# Shaping a nanobody against a bacterial HTH AsnC-type protein

A tyrosine in a target loop, flanked by a leucine and a glutamate, is the landmark of this binding site. The target is a bacterial HTH AsnC-type domain-containing protein, and the binder is a 121-residue nanobody.

Target sequence: MYQIDKLDKEIVNLLMKDGRLSAAFIARTIRGVSERAVRYRIDRMVEAGVIRISAIVNPKSIGFNVVADVMLEVEADSLQDVAHRMALYECVSYVAYAIGDTDLSVQVIARDNNEVYRFVIEVIGKTPGVRKTSTMIVPQVLKDVYQWHIPTASFRYDMPEDRSS

Starting nanobody: QVQLVESGGGLVQAGGSLRLSCAASGFTSSNYVAHWYRQAPGKEREWVAAINSRGDLTHYADSVKGRFTISRDNAKNTVYLQMNSLKPEDTAVYYCNVLGYFPSDEGGSYWGQGTQVTVSA

The predicted pose of the binder on its target:
Amino acid sequence: MYQIDKLDKEIVNLLMKDGRLSAAFIARTIRGVSERAVRYRIDRMVEAGVIRISAIVNPKSIGFNVVADVMLEVEADSLQDVAHRMALYECVSYVAYAIGDTDLSVQVIARDNNEVYRFVIEVIGKTPGVRKTSTMIVPQVLKDVYQWHIPTASFRYDMPEDRSS
Amino acid sequence: QVQLVESGGGLVQAGGSLRLSCAASGFTSSNYVAHWYRQAPGKEREWVAAINSRGDLTHYADSVKGRFTISRDNAKNTVYLQMNSLKPEDTAVYYCNVLGYFPSDEGGSYWGQGTQVTVSA
Repeated sequence: MYQIDKLDKEIVNLLMKDGRLSAAFIARTIRGVSERAVRYRIDRMVEAGVIRISAIVNPKSIGFNVVADVMLEVEADSLQDVAHRMALYECVSYVAYAIGDTDLSVQVIARDNNEVYRFVIEVIGKTPGVRKTSTMIVPQVLKDVYQWHIPTASFRYDMPEDRSS
Repeated sequence: QVQLVESGGGLVQAGGSLRLSCAASGFTSSNYVAHWYRQAPGKEREWVAAINSRGDLTHYADSVKGRFTISRDNAKNTVYLQMNSLKPEDTAVYYCNVLGYFPSDEGGSYWGQGTQVTVSA
């Protein structure tokens, strides 16, 4: 498990606002740390897979106006096959195993409702092992996974500390 | 118009190898998920393997995992199935299936006419 410290968290939270920030700018903003130290920590976190710096696309801005969450009930012995097959499609933005009444959660991003309908009926519904689908159109995403920030409480509370000092 | 043409089938001894090809024409891009299916005499058609549009993600039925490899060459708009360690139970007509959704306007599921694979003991 990577040991994220206070400085790493401050660097990451700045990069999550703008991934193009220079190490020099970050060092000036945080204060008390050199540009070289910031660069080293960024490189270390990227190499360790703690962060990935990349572009985020807004689908609606380029004509992909519909987001749908599709919940699947799947035969128990088919779950892995169905999940991996769903992950093959470009219109599928994520596939997740679920525990409870729903076995898989699949999100579809499409140009219009007809594309969602065709994909659910002709691809998901005809995939061997799928028993039932439940489709919910998502009219607006208010906060997405890339907008999550490392909580401030985890700096103070969740760090493994020696309490004797 | 969209057409899929399979080739590479034939008669082979158990333990042998064959490479099937599926040439796709009439698509405006290679942006499709490709599948191989097979149907043995008297049996239902079964799914064998799939590959995404970029060719970097694949999935296989348990009965062929480790023996078959799906691949694609997008410059030639062709999908392949390399079949190694063939067994008599692999005897079937093999079909290429392509799903022409997103971002393609050619919507729908397309099938080739199939190619016969016969594996002798």

Nothing here is measured: structures and binding effects alike are computational predictions. Numbering is sequential along each chain and follows no antibody scheme. A script chooses the mutations, always in the binder, and each mutant is compared with the template, the best design so far.

At the start, binder H35 hydrogen-bonds to that tyrosine, target Y89, while binder V33 and L99 rest against it. All three binding loops (CDR1, CDR2 and CDR3) reach the target, and framework residues Y37 and W47 meet target R85.

## The target helix and the CDR3 contacts

Does H59A with G107S strengthen the binder's hold on the target? No, predicted binding gets far weaker. In the template, binder H59 hydrogen-bonds to target D81 and lies against both it and target H84, while binder G107 grazes target R118. The mutant has no reliable modelled position. Alanine can replace neither histidine's ring nor its hydrogen bond, a plausible cause, although the mutations are not separated.

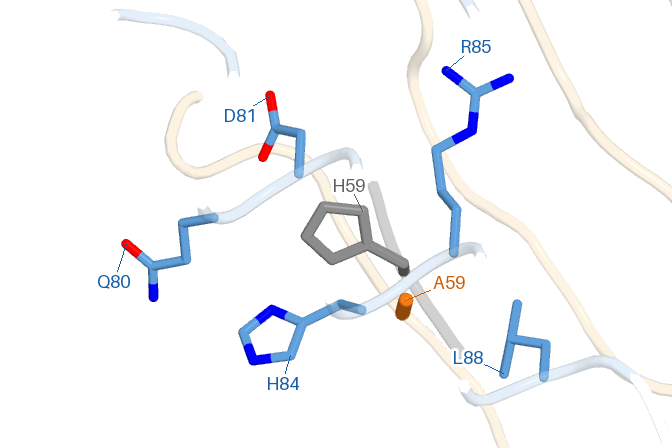
H59A, with the old side chain in gray, the new one in orange, and target residues including D81 and H84 in blue. Only one of the repeated predictions is pictured each time, with dashes for its possible hydrogen bonds; the text goes by what most predictions agree on, which may be fewer bonds.

Is the combination of L99F, F102R and G107Y a help, a hindrance, or neither? A hindrance, by prediction. Binder F99 adds target F119 to its contacts, and binder Y107 gains hydrogen bonds with target E115 and R118. However, F102R gives up packing against target C91, A110 and E115 and puts a positive charge near target R111. Repulsion or extra bulk may outweigh the gains.

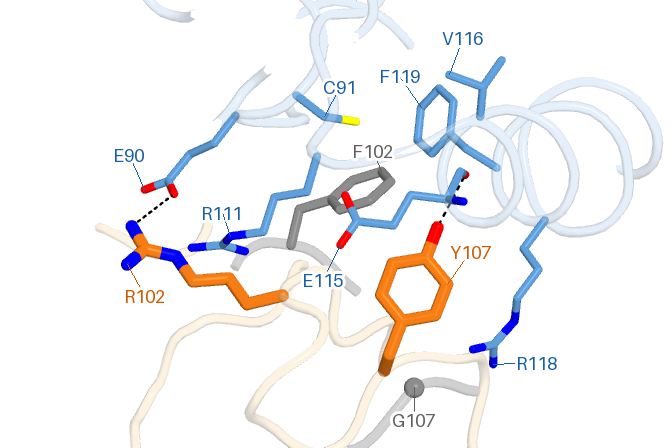
F102R and G107Y near target C91, R111, E115 and R118.

True or false: a mutant with P103D, D105L and G107S would outperform the template? False, the two are predicted to roughly tie, so the template stays. Where contact was faint, binder D103 forms a salt bridge with target R111 and binder S107 hydrogen-bonds to target R118. The new aspartate also sits near negatively charged target E90, which may cancel the benefit. Binder position 105 makes no lasting contact either way.

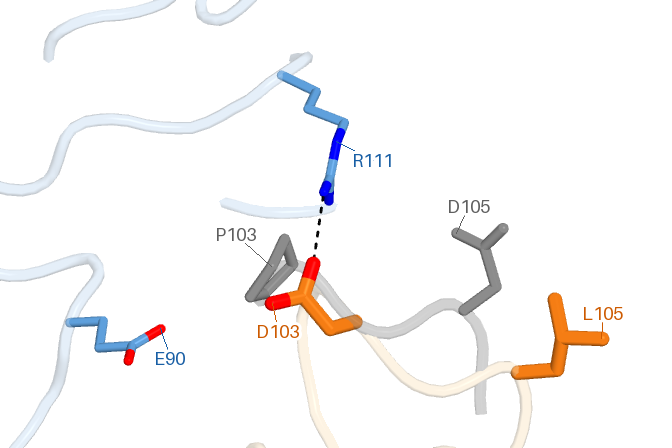
P103D and D105L with target E90 and R111.

## Around target L88 and Y89

Before ordering A50V, H59D and S104E together, should we expect them to hurt binding? Yes, predicted binding suffers badly, and the mutant cannot be placed with confidence. In the template, binder A50 only brushes target L88, and binder S104 has no steady partner. H59D removes the histidine's contacts and would bring a negative charge toward target D81, a likely contributor.

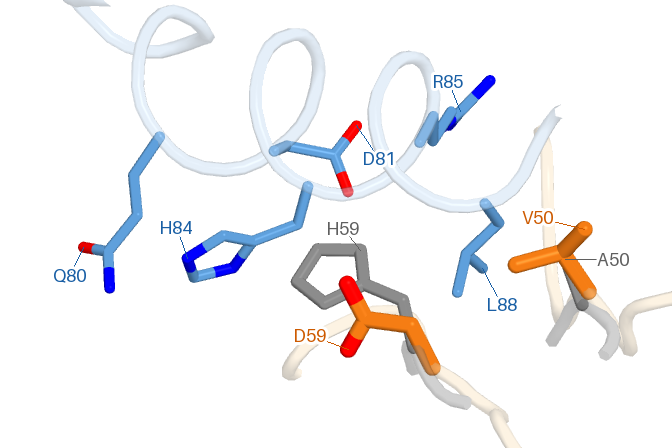
H59D and A50V beside target D81, H84 and L88.

Would V33W, A50W and T58L hurt the binder's grip? Yes, they are predicted to weaken it greatly. All three original side chains lie by target L88, with binder V33 fitting against target Y89 too. No convincing complex emerges for the mutant, perhaps because two tryptophans cannot fit where valine and alanine sat.

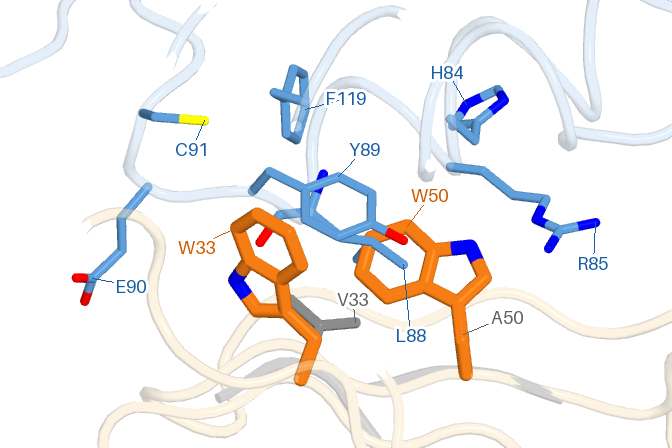
V33W and A50W, overlaid on the template's pose, near target R85, L88 and Y89.

Which word suits V33R, S53H and F102V together: beneficial, detrimental, or neutral? Strongly detrimental, in the prediction. The mutations put a charge where binder V33 meets target L88 and Y89, remove the serine that hydrogen-bonds to target E90, and shrink a side chain packed against target C91, A110 and E115. With no trustworthy pose, the blame cannot be divided.

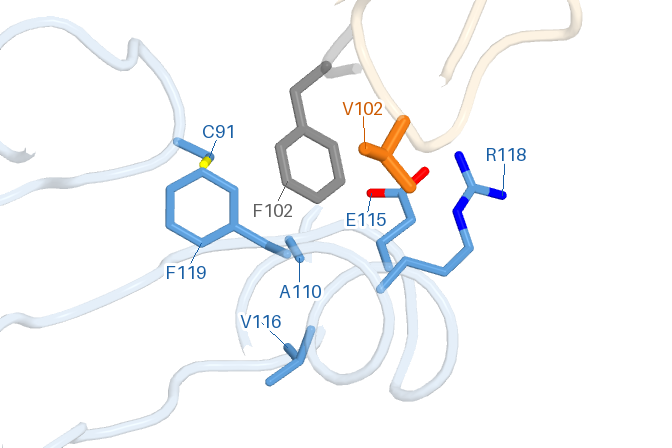
F102V, overlaid on the template's pose, with target C91, A110 and E115.

## CDR3 and the target's tyrosine loop

Does Y101F strengthen the binder's hold? No, predicted binding stays roughly where it was, and the mutation is not kept. Binder Y101 has no stable contact here, and phenylalanine only skims target C91. A backbone hydrogen bond appears from binder S104 to target R118 without evident benefit. The tyrosine's hydroxyl seems to matter little.

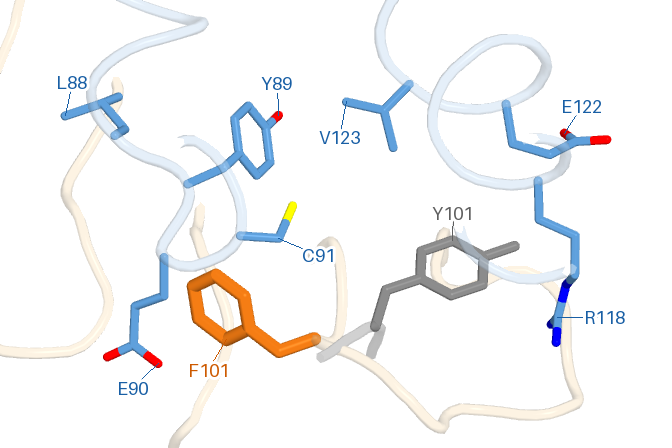
Y101F with target Y89, E90, C91 and R118.

What is the verdict on L99V: help, hindrance, or neither? A predicted help, and this mutant becomes the template. Valine touches target Y89 and V123 just as leucine does, while the backbone of binder G107 gains a hydrogen bond to target R118. The shorter hydrophobic side chain may let CDR3 settle more comfortably against the target.

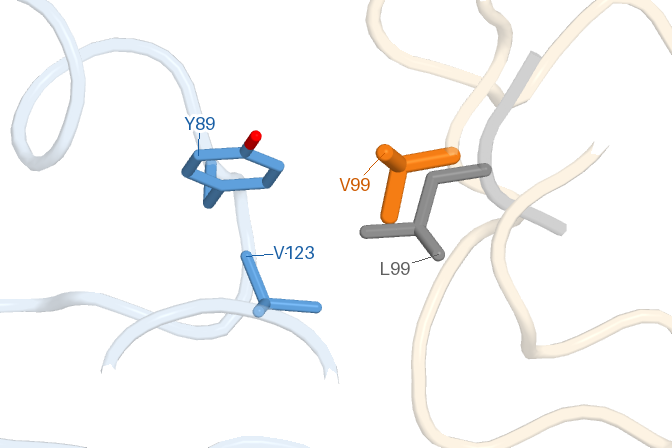
L99V beside target Y89 and V123.

True or false: adding V33G, S53D and Y101F would beat this template? False, the mutant is predicted to fall far short and has no dependable pose. Glycine removes the side chain resting on target L88 and Y89, and aspartate offers target E90 a like charge in place of a hydrogen bond. Binder Y101 now leans on target C91, but the earlier neutrality of Y101F makes the other mutations likelier causes.

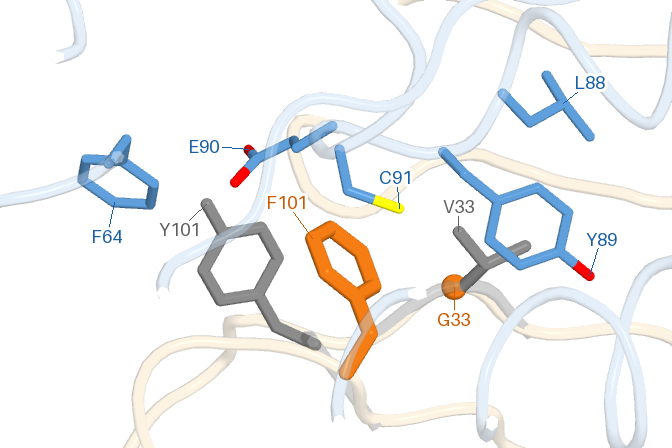
Y101F and V33G, overlaid on the template's pose, with target L88, Y89 and C91.

If S53L and P103V went on an order sheet, would they hurt binding? Yes, computed binding suffers. In CDR2, leucine still touches target E90 but cannot make serine's hydrogen bond, leaving a carboxylate beside a nonpolar group. That is the likelier cost, since binder position 103 just grazes target R111 as either proline or valine.

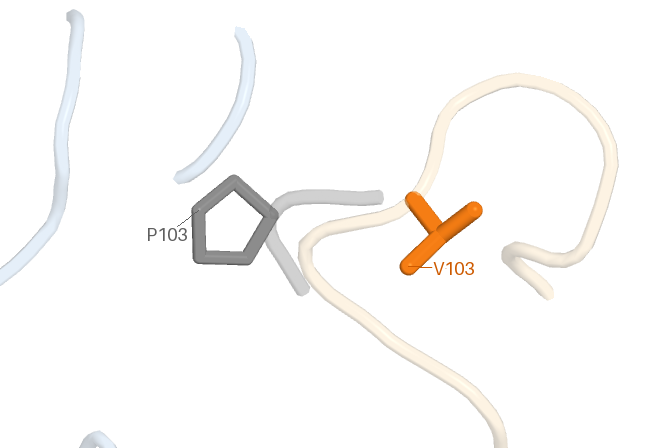
P103V, with the template laid onto the mutant's pose and no target residue near enough to draw.

Would V33W, F102T and P103S loosen the binder's grip? Yes, the modelled grip is much weaker, and the binder's placement becomes uncertain. In this template, binder F102 and P103 make only glancing contact with target C91 and R111, respectively. Tryptophan again replaces the valine against target L88 and Y89, so crowding is a reasonable suspicion.

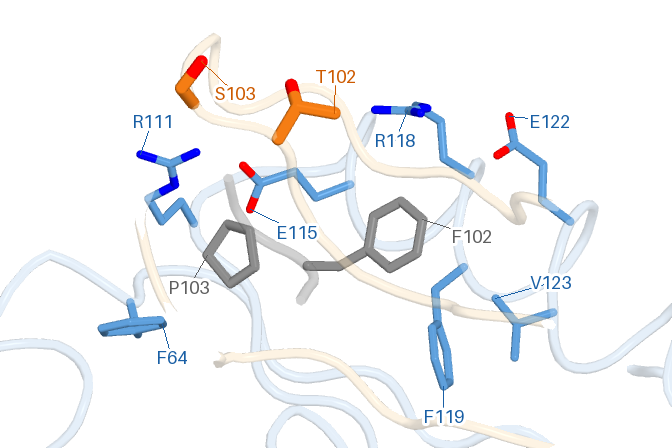
F102T and P103S, overlaid on the template's pose, near target R111, E115 and F119.

## The rim of the site

Is P103S with S109V beneficial, detrimental, or neutral? Beneficial, by prediction, and both mutations join the template. Binder S103 settles against target R111, which proline only brushed. Binder V109 lightly reaches target E122 and V123, whereas serine had no steady contact. These gains may outweigh the loss of the hydrogen bond from binder G107 to target R118, but neither mutation can take sole credit.

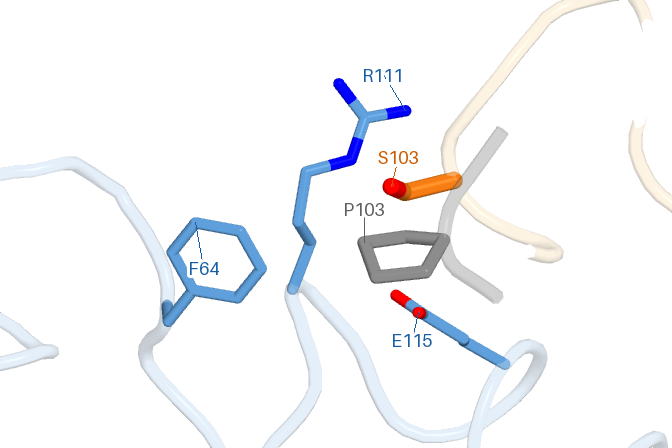
P103S with target F64, R111 and E115.

Does G108E with V109R tighten the hold on the target? No, predicted binding gets weaker. Binder position 108 loses its faint touch on target R118, and position 109 trades target E122 and V123 for target K126, a positively charged neighbour that may suit arginine poorly. Binder W47 and H59 also stop packing against target D81, suggesting a wider shift.

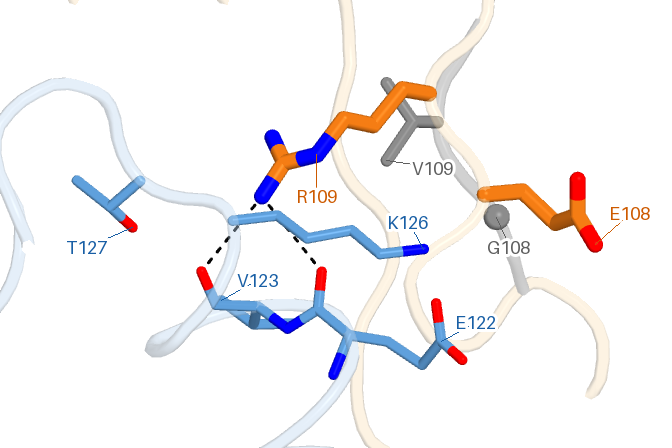
V109R and G108E near target E122, V123 and K126, with the template laid onto the mutant's pose.

Would you call L57I with H59N a help, a hindrance, or neither? A major hindrance in the prediction, which yields no credible pose. Binder L57 hardly meets target L88, so suspicion falls on the loss of binder H59. Asparagine can form hydrogen bonds, but it may lack the reach and flat ring that fit target D81 and H84.

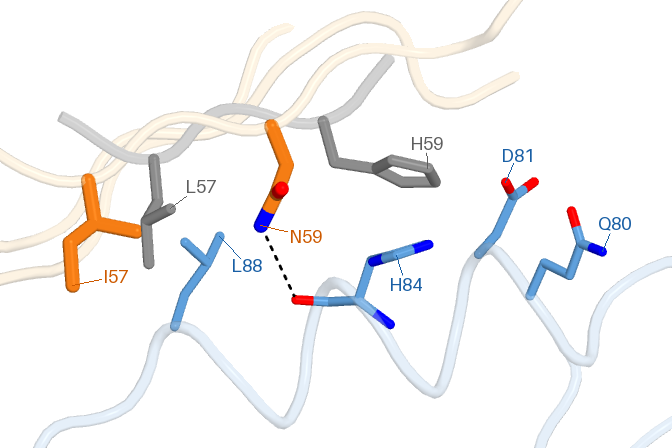
H59N and L57I beside target D81, H84 and L88.

## Target E90 and its surroundings

True or false: S29N, N31S and Y101G together would outperform the template? True, predicted binding improves, and all three are carried forward. In CDR1, binder S31 hydrogen-bonds to target E90, which asparagine by now only grazes. Binder position 29 stays out of steady contact. Y101G gives up packing on target F64 and C91, though glycine might let CDR3 relax. Their separate contributions are unknown.

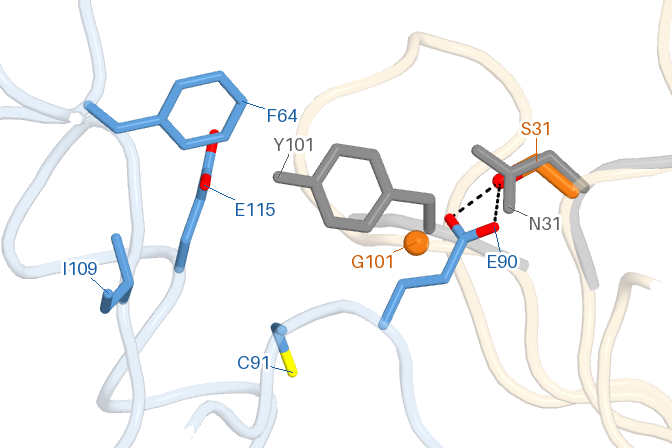
Y101G and N31S with target F64, E90 and C91.

Before ordering V99L, should we expect it to hurt binding? Yes, predicted binding suffers greatly, so valine stays. Leucine keeps the contact with target Y89 and adds target V123, and binder S103 gains a hydrogen bond to target R111, yet binder F102 loses its packing against target E115. The contacts do not explain so large a drop, but both directions of this swap favor valine.

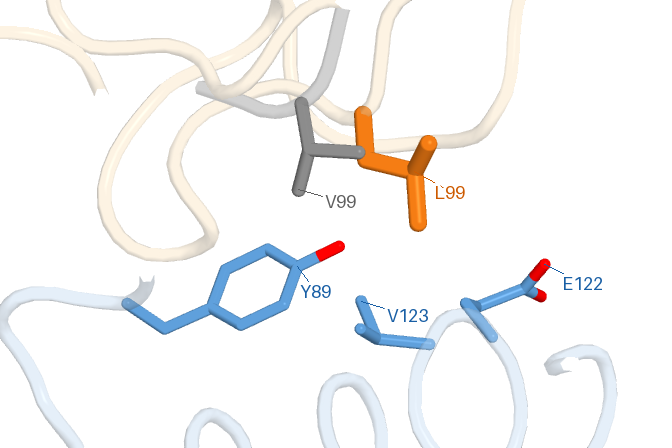
V99L beside target Y89, E122 and V123.

Would L57F with S103L hurt the binder's grip? Yes, it is expected to weaken, and the template is retained. Binder F57 turns light contact with target A87 and L88 into fuller packing. Meanwhile, binder position 103 leaves target R111 for a slight touch on target E115, and binder F102 loses target E122. The CDR3 losses may exceed the CDR2 gain.

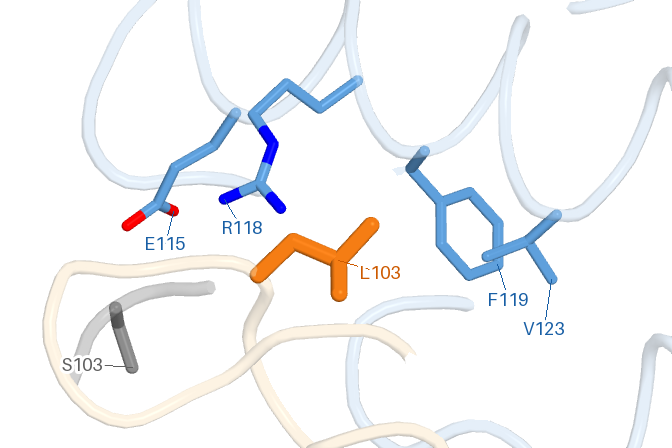
S103L near target E115, R118 and F119, with the template laid onto the mutant's pose.

## The whole interface

The best design carries S29N, N31S, L99V, Y101G, P103S and S109V. It is predicted to bind far better than the start, and its interface is modelled with confidence.

Final nanobody: QVQLVESGGGLVQAGGSLRLSCAASGFTNSSYVAHWYRQAPGKEREWVAAINSRGDLTHYADSVKGRFTISRDNAKNTVYLQMNSLKPEDTAVYYCNVVGGFSSDEGGVYWGQGTQVTVSA

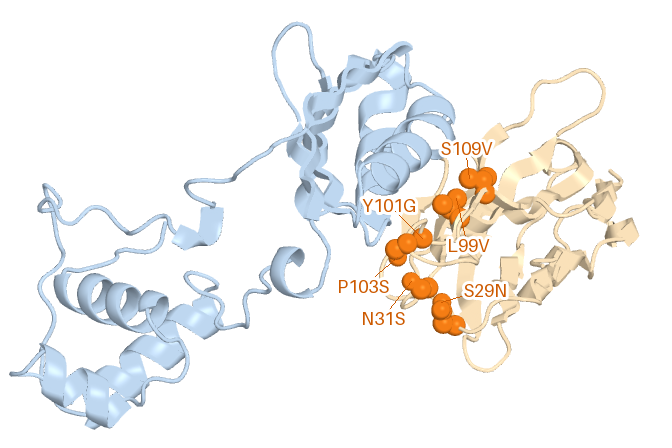
The final complex, with the target in pale blue, the binder in pale orange and side chains that differ from the start as orange spheres.

The predictions favor compact hydrophobic side chains against target Y89: valine at binder position 99, where single mutations support it, and at position 33, where the evidence comes from combinations. Around them, binder H35 hydrogen-bonds to target Y89, binder N52 rests on target L88, and binder Y37 and W47 hold target R85.

The acidic patches appear to want hydrogen-bond donors, with binder S31 and S53 serving target E90 and binder H59 serving target D81. Every mutant lacking that histidine fares far worse, though each carries other mutations. In the final CDR3, the ring of F102 lies against target E115, R118, F119, E122 and V123, while the small binder residues S103 and V109 meet target R111 and E122, respectively.

The predictions disfavor extra bulk at binder positions 33 and 99, glycine or arginine at 33, and replacing binder S53 or H59. They also argue against acidic side chains facing target D81 or E90 and basic ones beside target R111 or K126. Above all, they favor a close fit that preserves the central contacts over larger side chains that merely touch more of the target.